# Side-chain swaps in a minibinder against a virion structural protein

The binder covers a surface of a virion structural protein formed by β-strands and their adjoining loops, where hydrophobic side chains lie among small polar residues and a few charges. It is a 67-residue minibinder that lays two helices across this surface. All structures are models, and the effects on binding are computed estimates that have not been tested experimentally.

Target sequence: MANTFKVVNFAAEPNTAGANSGAAYDVYTAGSGVTAIVLGLVLANIHTSQITADVRLVSTTSARGGNNDVANGTSVIIAGAPIPVGSSLEIMSGNKVVLEAGDKLSIDCSVADKLSGTLSIMEIT

Starting binder sequence: SKEKEKMKKQLKKLMKAAIKEFKNFMKKKGKEAFGKDKGLKKKVIKDYVKNIKRQEKRMMKLIDEIL

Backbone model:
């Protein structure tokens, strides 16, 4: 078993996420044989006015058998979170969100090209 | 011990690189994003770096707890 830290930087604009309504950016996908622990996400507002951000977990995990259990579904971590001008938002600090192989962390924002950020993770293989 | 120190060194290097990359991005795109408002650009960089350093501190604590 190996533990490796990984930092994923993303600039605003790799996929024109934001104002084009739902072109979310997949910041990280856990690879085959990888369990990833999300340690934190910092989102910077690089706009001259407020933006809002969405963060979603896209899971490939099988259903767990409960009535409301959703296999391979998308769950929302943050919906429409405002990031003021001149600010950044730090989320998932202290919470250990676990991604199994194939799971994704996706982000979007209200204004195209105006979100930048850094994802910090630990990969367990 | 040695593995703990190796992981801490790697983490410092990664977080320093992340800050450097963000600052370089802001040098290239800052005028497009903020125009002449150098104060706003500086504020965003300061706030971002503050949050990255806070995250690094938590990850260092995790290394101490696990290893």
């Amino acid at each position: 078993m190996a533990n490796t830290f990984k930092v994923v930087n993303f600039a605003a604009e790799p996929n024109t996420a934001g104002a084009n309504s739902g072109a979310a950016y997949d910041v990280y996908t856990a690879g085959s044989g990888v369990t990833a622990i999300v340690l934190g996400l910092v989102l910077a507002n690089i706009h001259t006015s407020q933006i809002t951000a969405d963060v979603r977990l896209v899971s490939t995990t099988s259903a767990r058998g409960g009535n409301n259990d959703v296999a391979n579904g998308t769950s929302v971590i943050i919906a429409g979170a405002p990031i003021p001008v001149g600010s950044s938002l730090e989320i998932m600090s202290g919470n250990k969100v676990v991604l199994e192989a194939g799971d994704k962390l996706s982000i979007d924002c209200s204004v195209a090209d105006k979100l930048s950020g850094t994802l910090s993770i630990m990969e367990i293989t | 011990s040695k593995e703990k120190e190796k992981m801490k060194k790697q983490l410092k290097k990664l977080m320093k690189a992340a800050i450097k990359e963000f600052k370089n991005f802001m040098k290239k795109k800052g005028k497009e994003a903020f125009g002449k408002d150098k104060g706003l650009k500086k504020k965003v960089i300061k706030d971002y770096v503050k949050n990255i350093k806070r995250q690094e501190k938590r990850m260092m604590k995790l290394i101490d707890e696990i290893l």

Each trial makes one or more swaps in the current lead, the best design so far, and is compared with it. The starting binder is the first lead.

## 1. A18L + L40V

Predicted binding is reduced with A18L + L40V. In the lead, binder A18 on helix 1 just grazes target V7, N9 and T118, while binder L40 on helix 2 rests against target T48 and V85. The variant cannot be placed reliably, so its contacts are unknown. Leucine may crowd the first site, or valine may fall short at the second. Neither swap is kept.

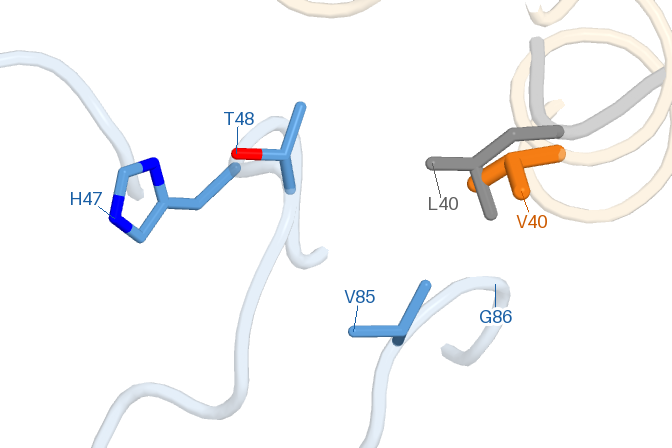
L40V near target T48 and V85, with the old side chain in gray, the new one in orange and target residues in blue. Only one of the repeated predictions is pictured each time, with dashes for its possible hydrogen bonds; a bond that most other predictions lack is treated as absent in the text.

## 2. M7V + M26W

M7V + M26W gives a predicted loss and is discarded. Both methionines lie on binder helix 1, with M7 against target F5 and M26 against target I46. The variant's binding geometry is uncertain. A short, branched valine and a bulky tryptophan could each fit less well than flexible methionine, but their effects cannot be separated.

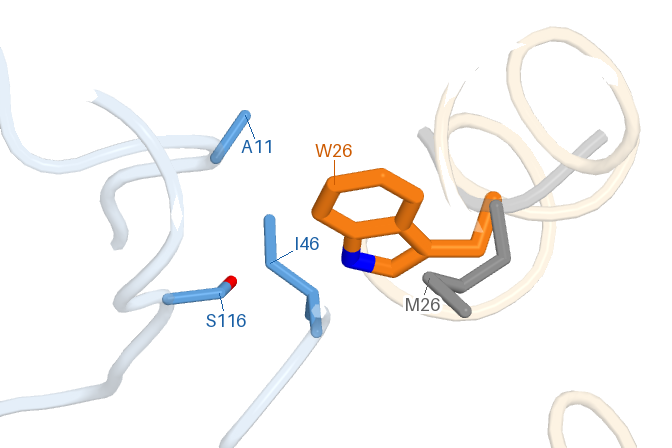
M26W with target A11, I46 and S116.

## 3. D47E + Q55R

With D47E + Q55R, predicted binding is reduced. On helix 2, binder D47 touches target S87 and hydrogen-bonds to the backbone and side chain of S88. Binder Q55 hydrogen-bonds to the target G40 backbone and to S120. Longer side chains might disturb these close polar contacts, although no dependable model of the complex is available to show it. The lead stands.

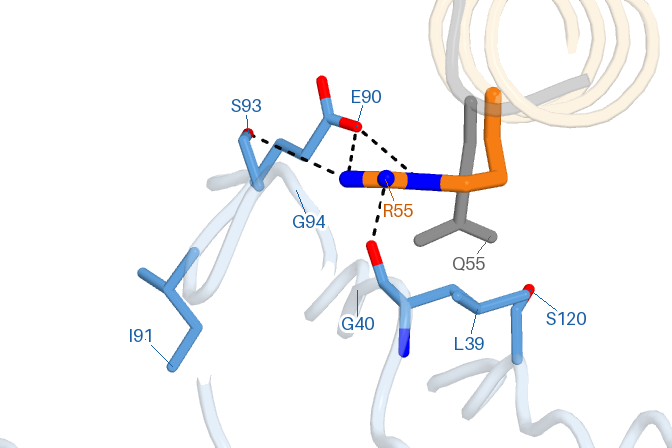
Q55R with target L39, G40, E90, S93 and S120.

## 4. N51A

N51A improves predicted binding. Binder N51, in the middle of helix 2, touches target V42 and hydrogen-bonds to target S88. Alanine gives up that bond, keeps V42 and also meets target E90. Elsewhere, binder D47 loses a hydrogen bond to target S88, binder K43 gains one to the target G86 backbone, and binder L62 reaches target K96.

A small, helix-favoring side chain may let the helix settle more comfortably, outweighing the lost bonds. This variant becomes the current lead.

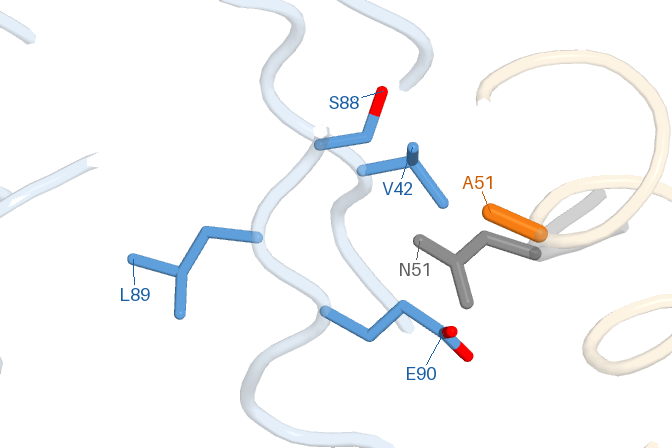
N51A with target V42, S88 and E90.

## 5. A51D

A large predicted loss follows A51D. The binder's alanine sits against target V42 and E90, whereas the aspartate variant has no trustworthy placement. A carboxylate here would plausibly be shielded from water by the valine and repelled by the glutamate. That fits the preference for alanine over asparagine, and for both over aspartate. A51 is retained.

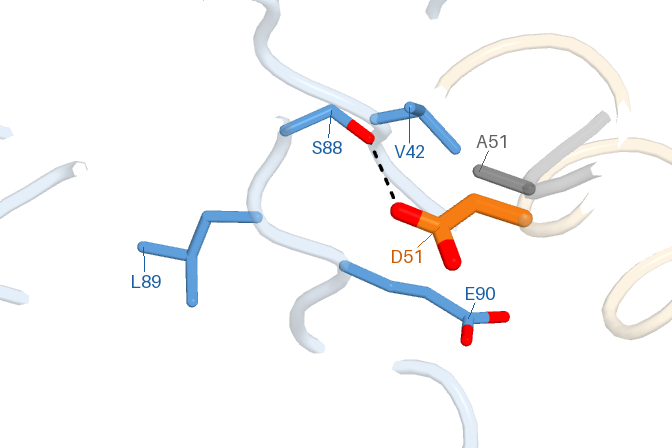
A51D with target V42, S88 and E90.

## 6. E3T

Predicted binding is essentially unchanged by E3T. Binder position 3 lies near the start of helix 1, and neither glutamate nor threonine makes a persistent contact with the target. Its charge appears to matter little, and the lead keeps E3.

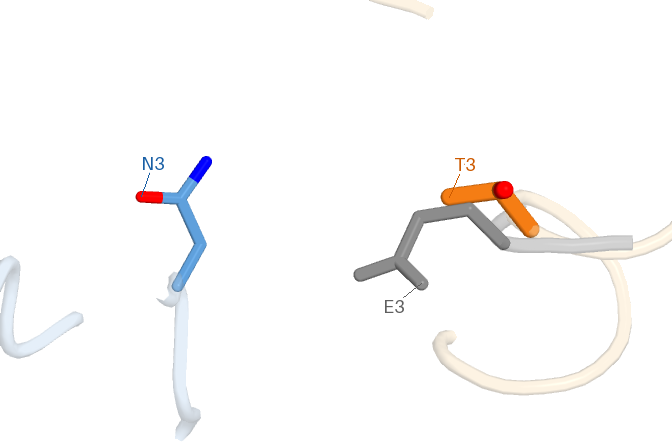
E3T with target N3.

## 7. L40V + R58Q

L40V + R58Q sharply reduces predicted binding. On helix 2, binder L40 contacts target T48 and V85, while binder R58 forms a salt bridge with target E90 and, in the starting model, a hydrogen bond with S93. The variant's position on the target is unresolved. Neutral glutamine cannot form the salt bridge and valine has less reach than leucine, so either swap could contribute. Both are dropped.

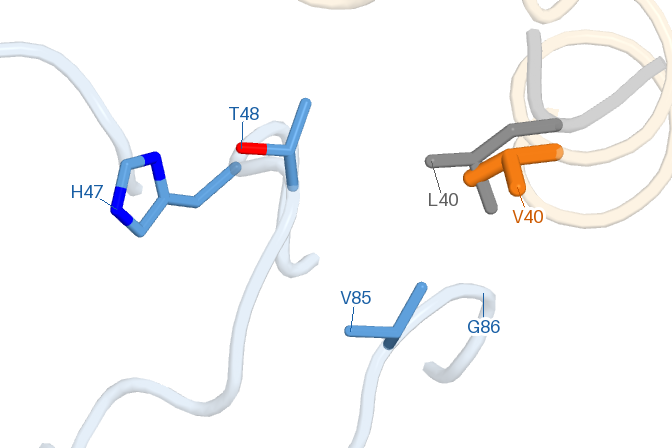
L40V with target H47, T48, V85 and G86.

## 8. L40F

L40F produces a predicted loss. The binder's leucine fits against target T48 and V85, but the phenylalanine variant yields no reliable arrangement. A rigid ring may be too bulky for these loops, which suggests that shape matters here as well as hydrophobicity. L40 stays.

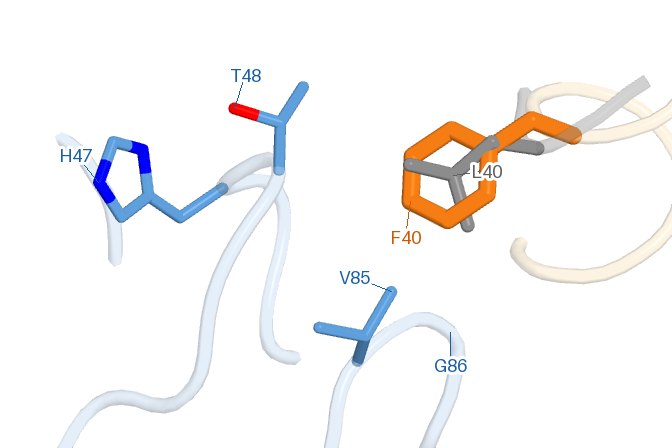
L40F with target T48, V85 and G86.

## 9. L62F

L62F brings a predicted gain. Near the end of helix 2, binder L62 touches target L39 and K96. Phenylalanine keeps both and extends to target M122. This site appears to have room for a ring, which can cover more of the nonpolar surface offered by the target's leucine and methionine. The swap joins the current lead.

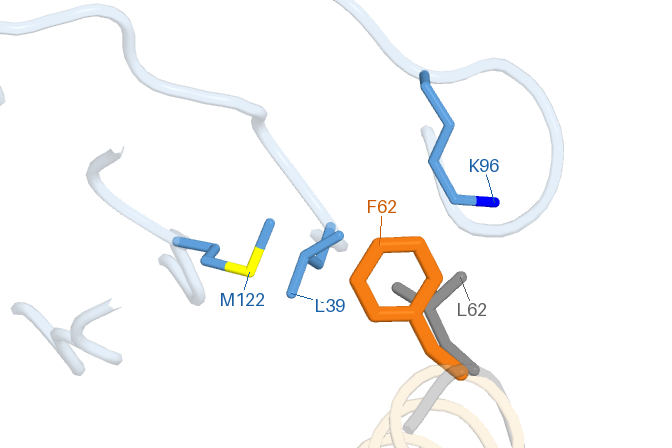
L62F with target L39, K96 and M122.

## 10. Y48F

Predicted binding is improved by Y48F. Binder Y48, on helix 2, lies against target V42 and hydrogen-bonds to target T118. Phenylalanine lacks the hydroxyl but retains V42 and makes a nonpolar contact with T118. The hydrogen bond may not have repaid the cost of taking the hydroxyl out of water. F48 is carried forward.

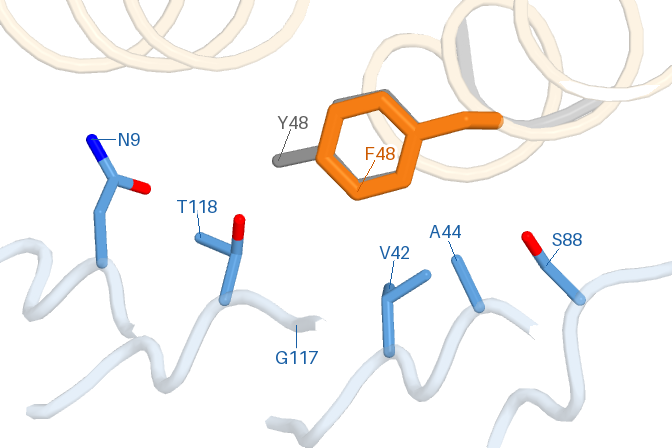
Y48F with target V42, A44, G117 and T118.

## 11. M7I

M7I causes a large predicted loss. Both side chains touch target F5 from helix 1, but in the variant binder L67, at the C-terminus, loses its contact with target M122. Branching close to the backbone may disturb the fit at this end of the binder, which would also be consistent with the valine in trial 2. The contacts alone do not explain the size of the loss. M7 is kept.

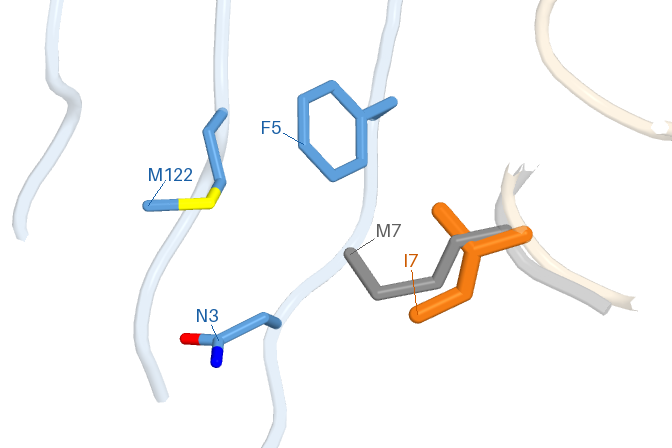
M7I with target N3, F5 and M122.

## 12. L14F

Predicted binding falls steeply with L14F. The new ring on helix 1 touches target F5 and V7, just as leucine does. On the other helix, binder Q55 exchanges its hydrogen bond to the target L39 backbone, present in the current lead, for one to S120 and a contact with G40. The extra bulk may shift how the helices sit, although the cause is not evident from the contacts. The swap is rejected.

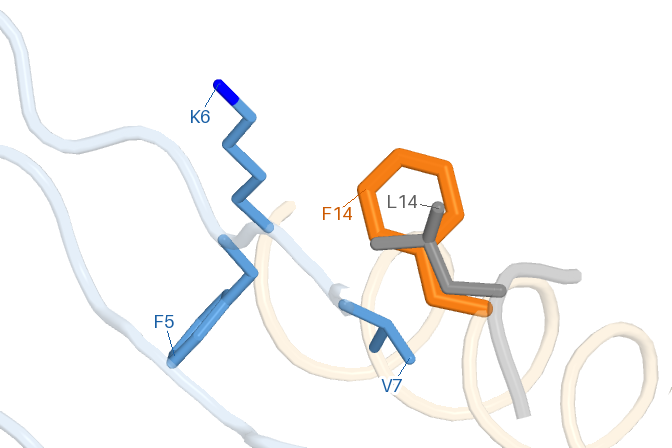
L14F with target F5, K6 and V7.

## 13. A17V

A17V leaves predicted binding about the same. Binder A17 on helix 1 only brushes target N9, and valine finds no lasting partner. Binder F48 also loses its contact with target T118, with little apparent consequence. Position 17 seems peripheral, and the lead is unchanged.

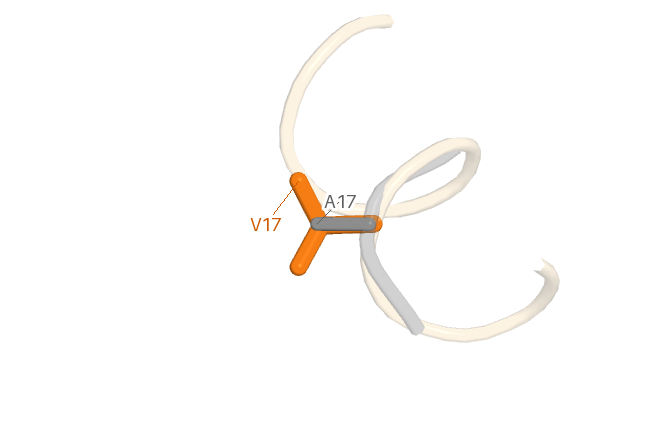
A17V, with no target residue close enough to be drawn.

## 14. Q55L + L67A

The pair Q55L + L67A gives a large predicted loss. Binder Q55 hydrogen-bonds to the target L39 backbone and touches S120. Leucine lies against target G40 and S120 but cannot make that bond. At the binder's C-terminus, alanine gives up the contact that L67 has with target M122.

Binder I66 now meets M122, and binder Q10 bonds to the target F5 backbone, apparently without compensating. Either swap could be responsible, and neither is adopted.

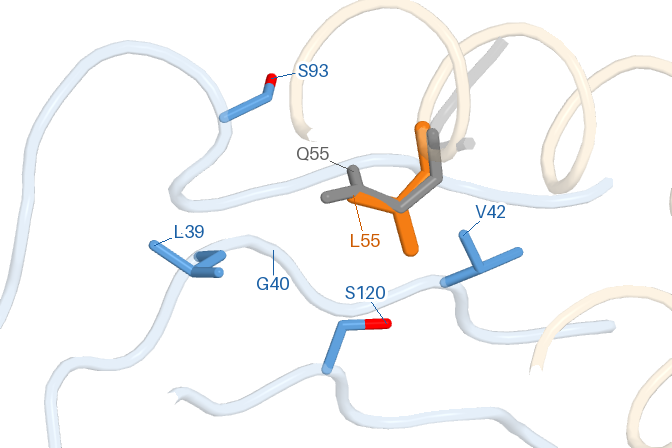
Q55L with target L39, G40 and S120.

## 15. A18K + F48L

Predicted binding is greatly reduced by A18K + F48L. Lysine at binder position 18 presses against target V7, N9 and T118, which alanine only skims. Leucine at binder position 48 touches target A44 in place of V42 and T118. Neighboring contacts rearrange, with binder F22 moving from target A44 to N9, and binder K43 and D47 losing contact with target G86 and S87.

A charge with no acidic partner and the removal of a central ring are both plausible causes. The lead stands.

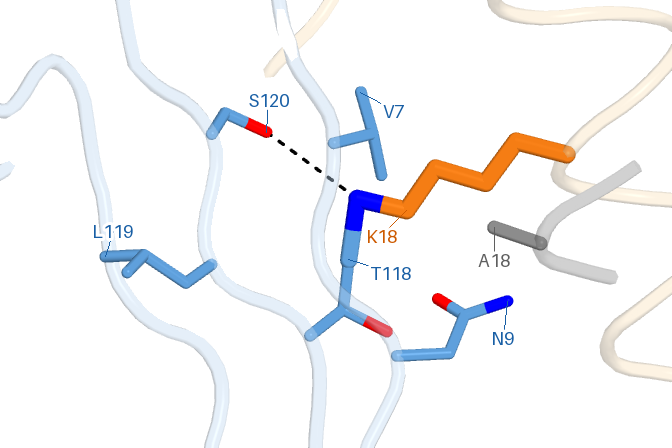
A18K with target V7, N9 and T118.

## 16. Q55E

Q55E reduces predicted binding. The binder's glutamine hydrogen-bonds to the target L39 backbone and touches S120, whereas glutamate contacts target G40 and bonds to S93. Binder R58 also gains a bond to target S93, while binder F48 loses target T118.

Glutamate is similar in size but cannot donate a hydrogen bond to a backbone carbonyl. A preference for a neutral donor would fit this result and the earlier pairs containing arginine or leucine here. Q55 remains.

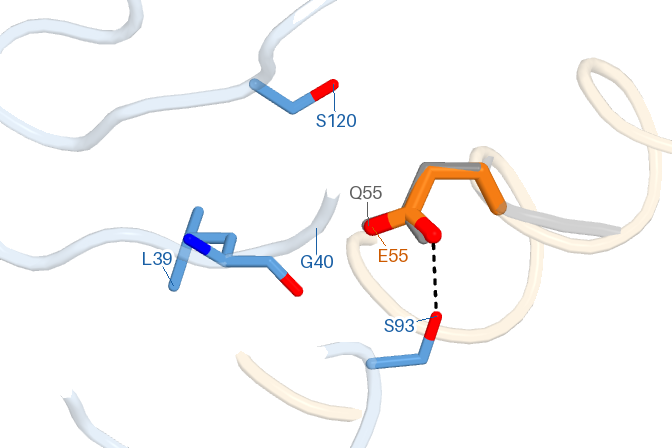
Q55E with target L39, G40, S93 and S120.

## 17. L40V + F48M

L40V + F48M results in a large predicted loss. Valine at binder position 40 keeps target V85 but no longer reaches T48. Methionine at binder position 48 keeps target V42 and trades T118 for A44 and G117. Binder I52 loses target V42, binder Q55 moves its backbone bond from target L39 to G40, and binder D47 regains a bond to target S88.

Reduced reach and the loss of a flat ring may both loosen helix 2. Since L40V has appeared only in pairs, its own cost is unknown. Both swaps are discarded.

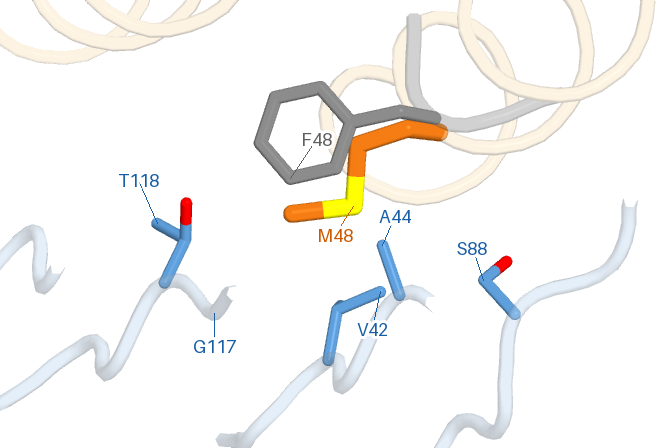
F48M with target V42, A44, G117 and T118.

## 18. A17E + E21F

A17E + E21F yields a predicted gain. On helix 1, binder E17 is as marginal to target N9 as alanine was. Binder F21 replaces the glutamate's hydrogen bond to N9 with contacts along target N9, F10 and A11. Binder Q10 also bonds to the target F5 backbone and binder L14 reaches target K6, while binder F48 loses target T118.

The ring's broader coverage of the strand is a plausible explanation, but neither swap is tested alone. Both enter the current lead.

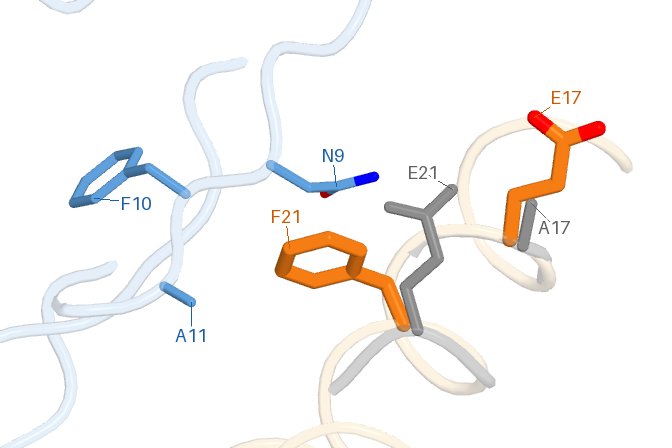
A17E + E21F with target N9, F10 and A11.

## 19. A33Y + F34L

Predicted binding is improved with A33Y + F34L. At the end of helix 1, binder A33 makes only glancing contact with target I46, T48 and K114, whereas tyrosine settles against A12, I46 and D113. Leucine at binder position 34 keeps the phenylalanine's contact with target I46 and adds H47. Farther away, binder L11 loses target F5.

Moving the aromatic bulk by one position may enclose I46 more effectively, though the credit belongs to the pair. Both swaps are kept.

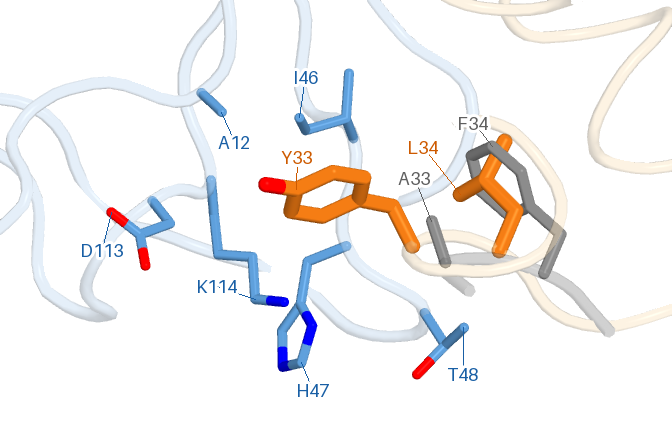
A33Y + F34L with target A12, I46, H47 and D113.

## The final design

The best design overall combines A17E + E21F + A33Y + F34L + Y48F + N51A + L62F. Its predicted binding is greatly improved over the starting binder, and its interface is modeled with confidence.

Final binder sequence: SKEKEKMKKQLKKLMKEAIKFFKNFMKKKGKEYLGKDKGLKKKVIKDFVKAIKRQEKRMMKFIDEIL

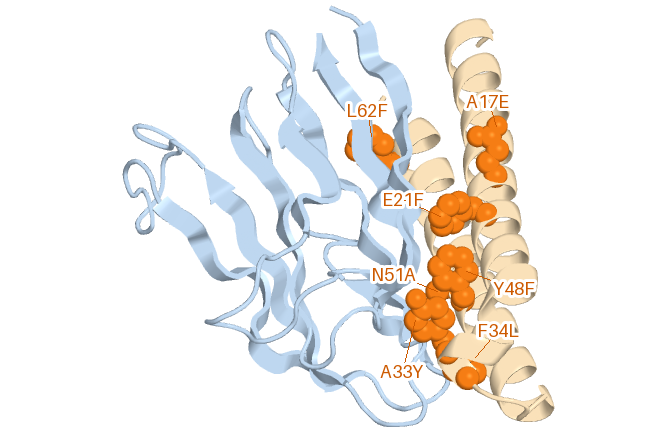
The whole final complex, with the target in pale blue, the binder in pale orange and side chains that differ from the start as orange spheres.

## What this target wants from a binder

The predictions favor a largely hydrophobic face with side chains sized to each site. Around target F5, V7, L39 and M122, they favor flexible M7, leucine at 14 and a ring at 62, supported by binder M59, I63 and L67. Over target V42, they favor phenylalanine at 48 and a small alanine at 51, alongside binder I52. Binder L40 suits the loops at target T48 and V85.

The favored design also lays binder F21 along target N9 to A11 and surrounds target I46 with binder F22, F25, M26, Y33 and L34. The evidence for F21, Y33 and L34 comes from paired swaps.

Among polar contacts, the models favor a neutral donor at binder position 55 for the target L39 backbone. They also retain salt bridges from binder R54 and R58 to target E90, although neither is tested in isolation. Binder positions 3 and 17 appear tolerant.

The predictions argue against acidic residues at binder positions 51 and 55, phenylalanine at 14 and 40, and β-branching at 7. Larger residues at 18, and leucine or methionine at 48, appear only in pairs with predicted losses and so merit caution.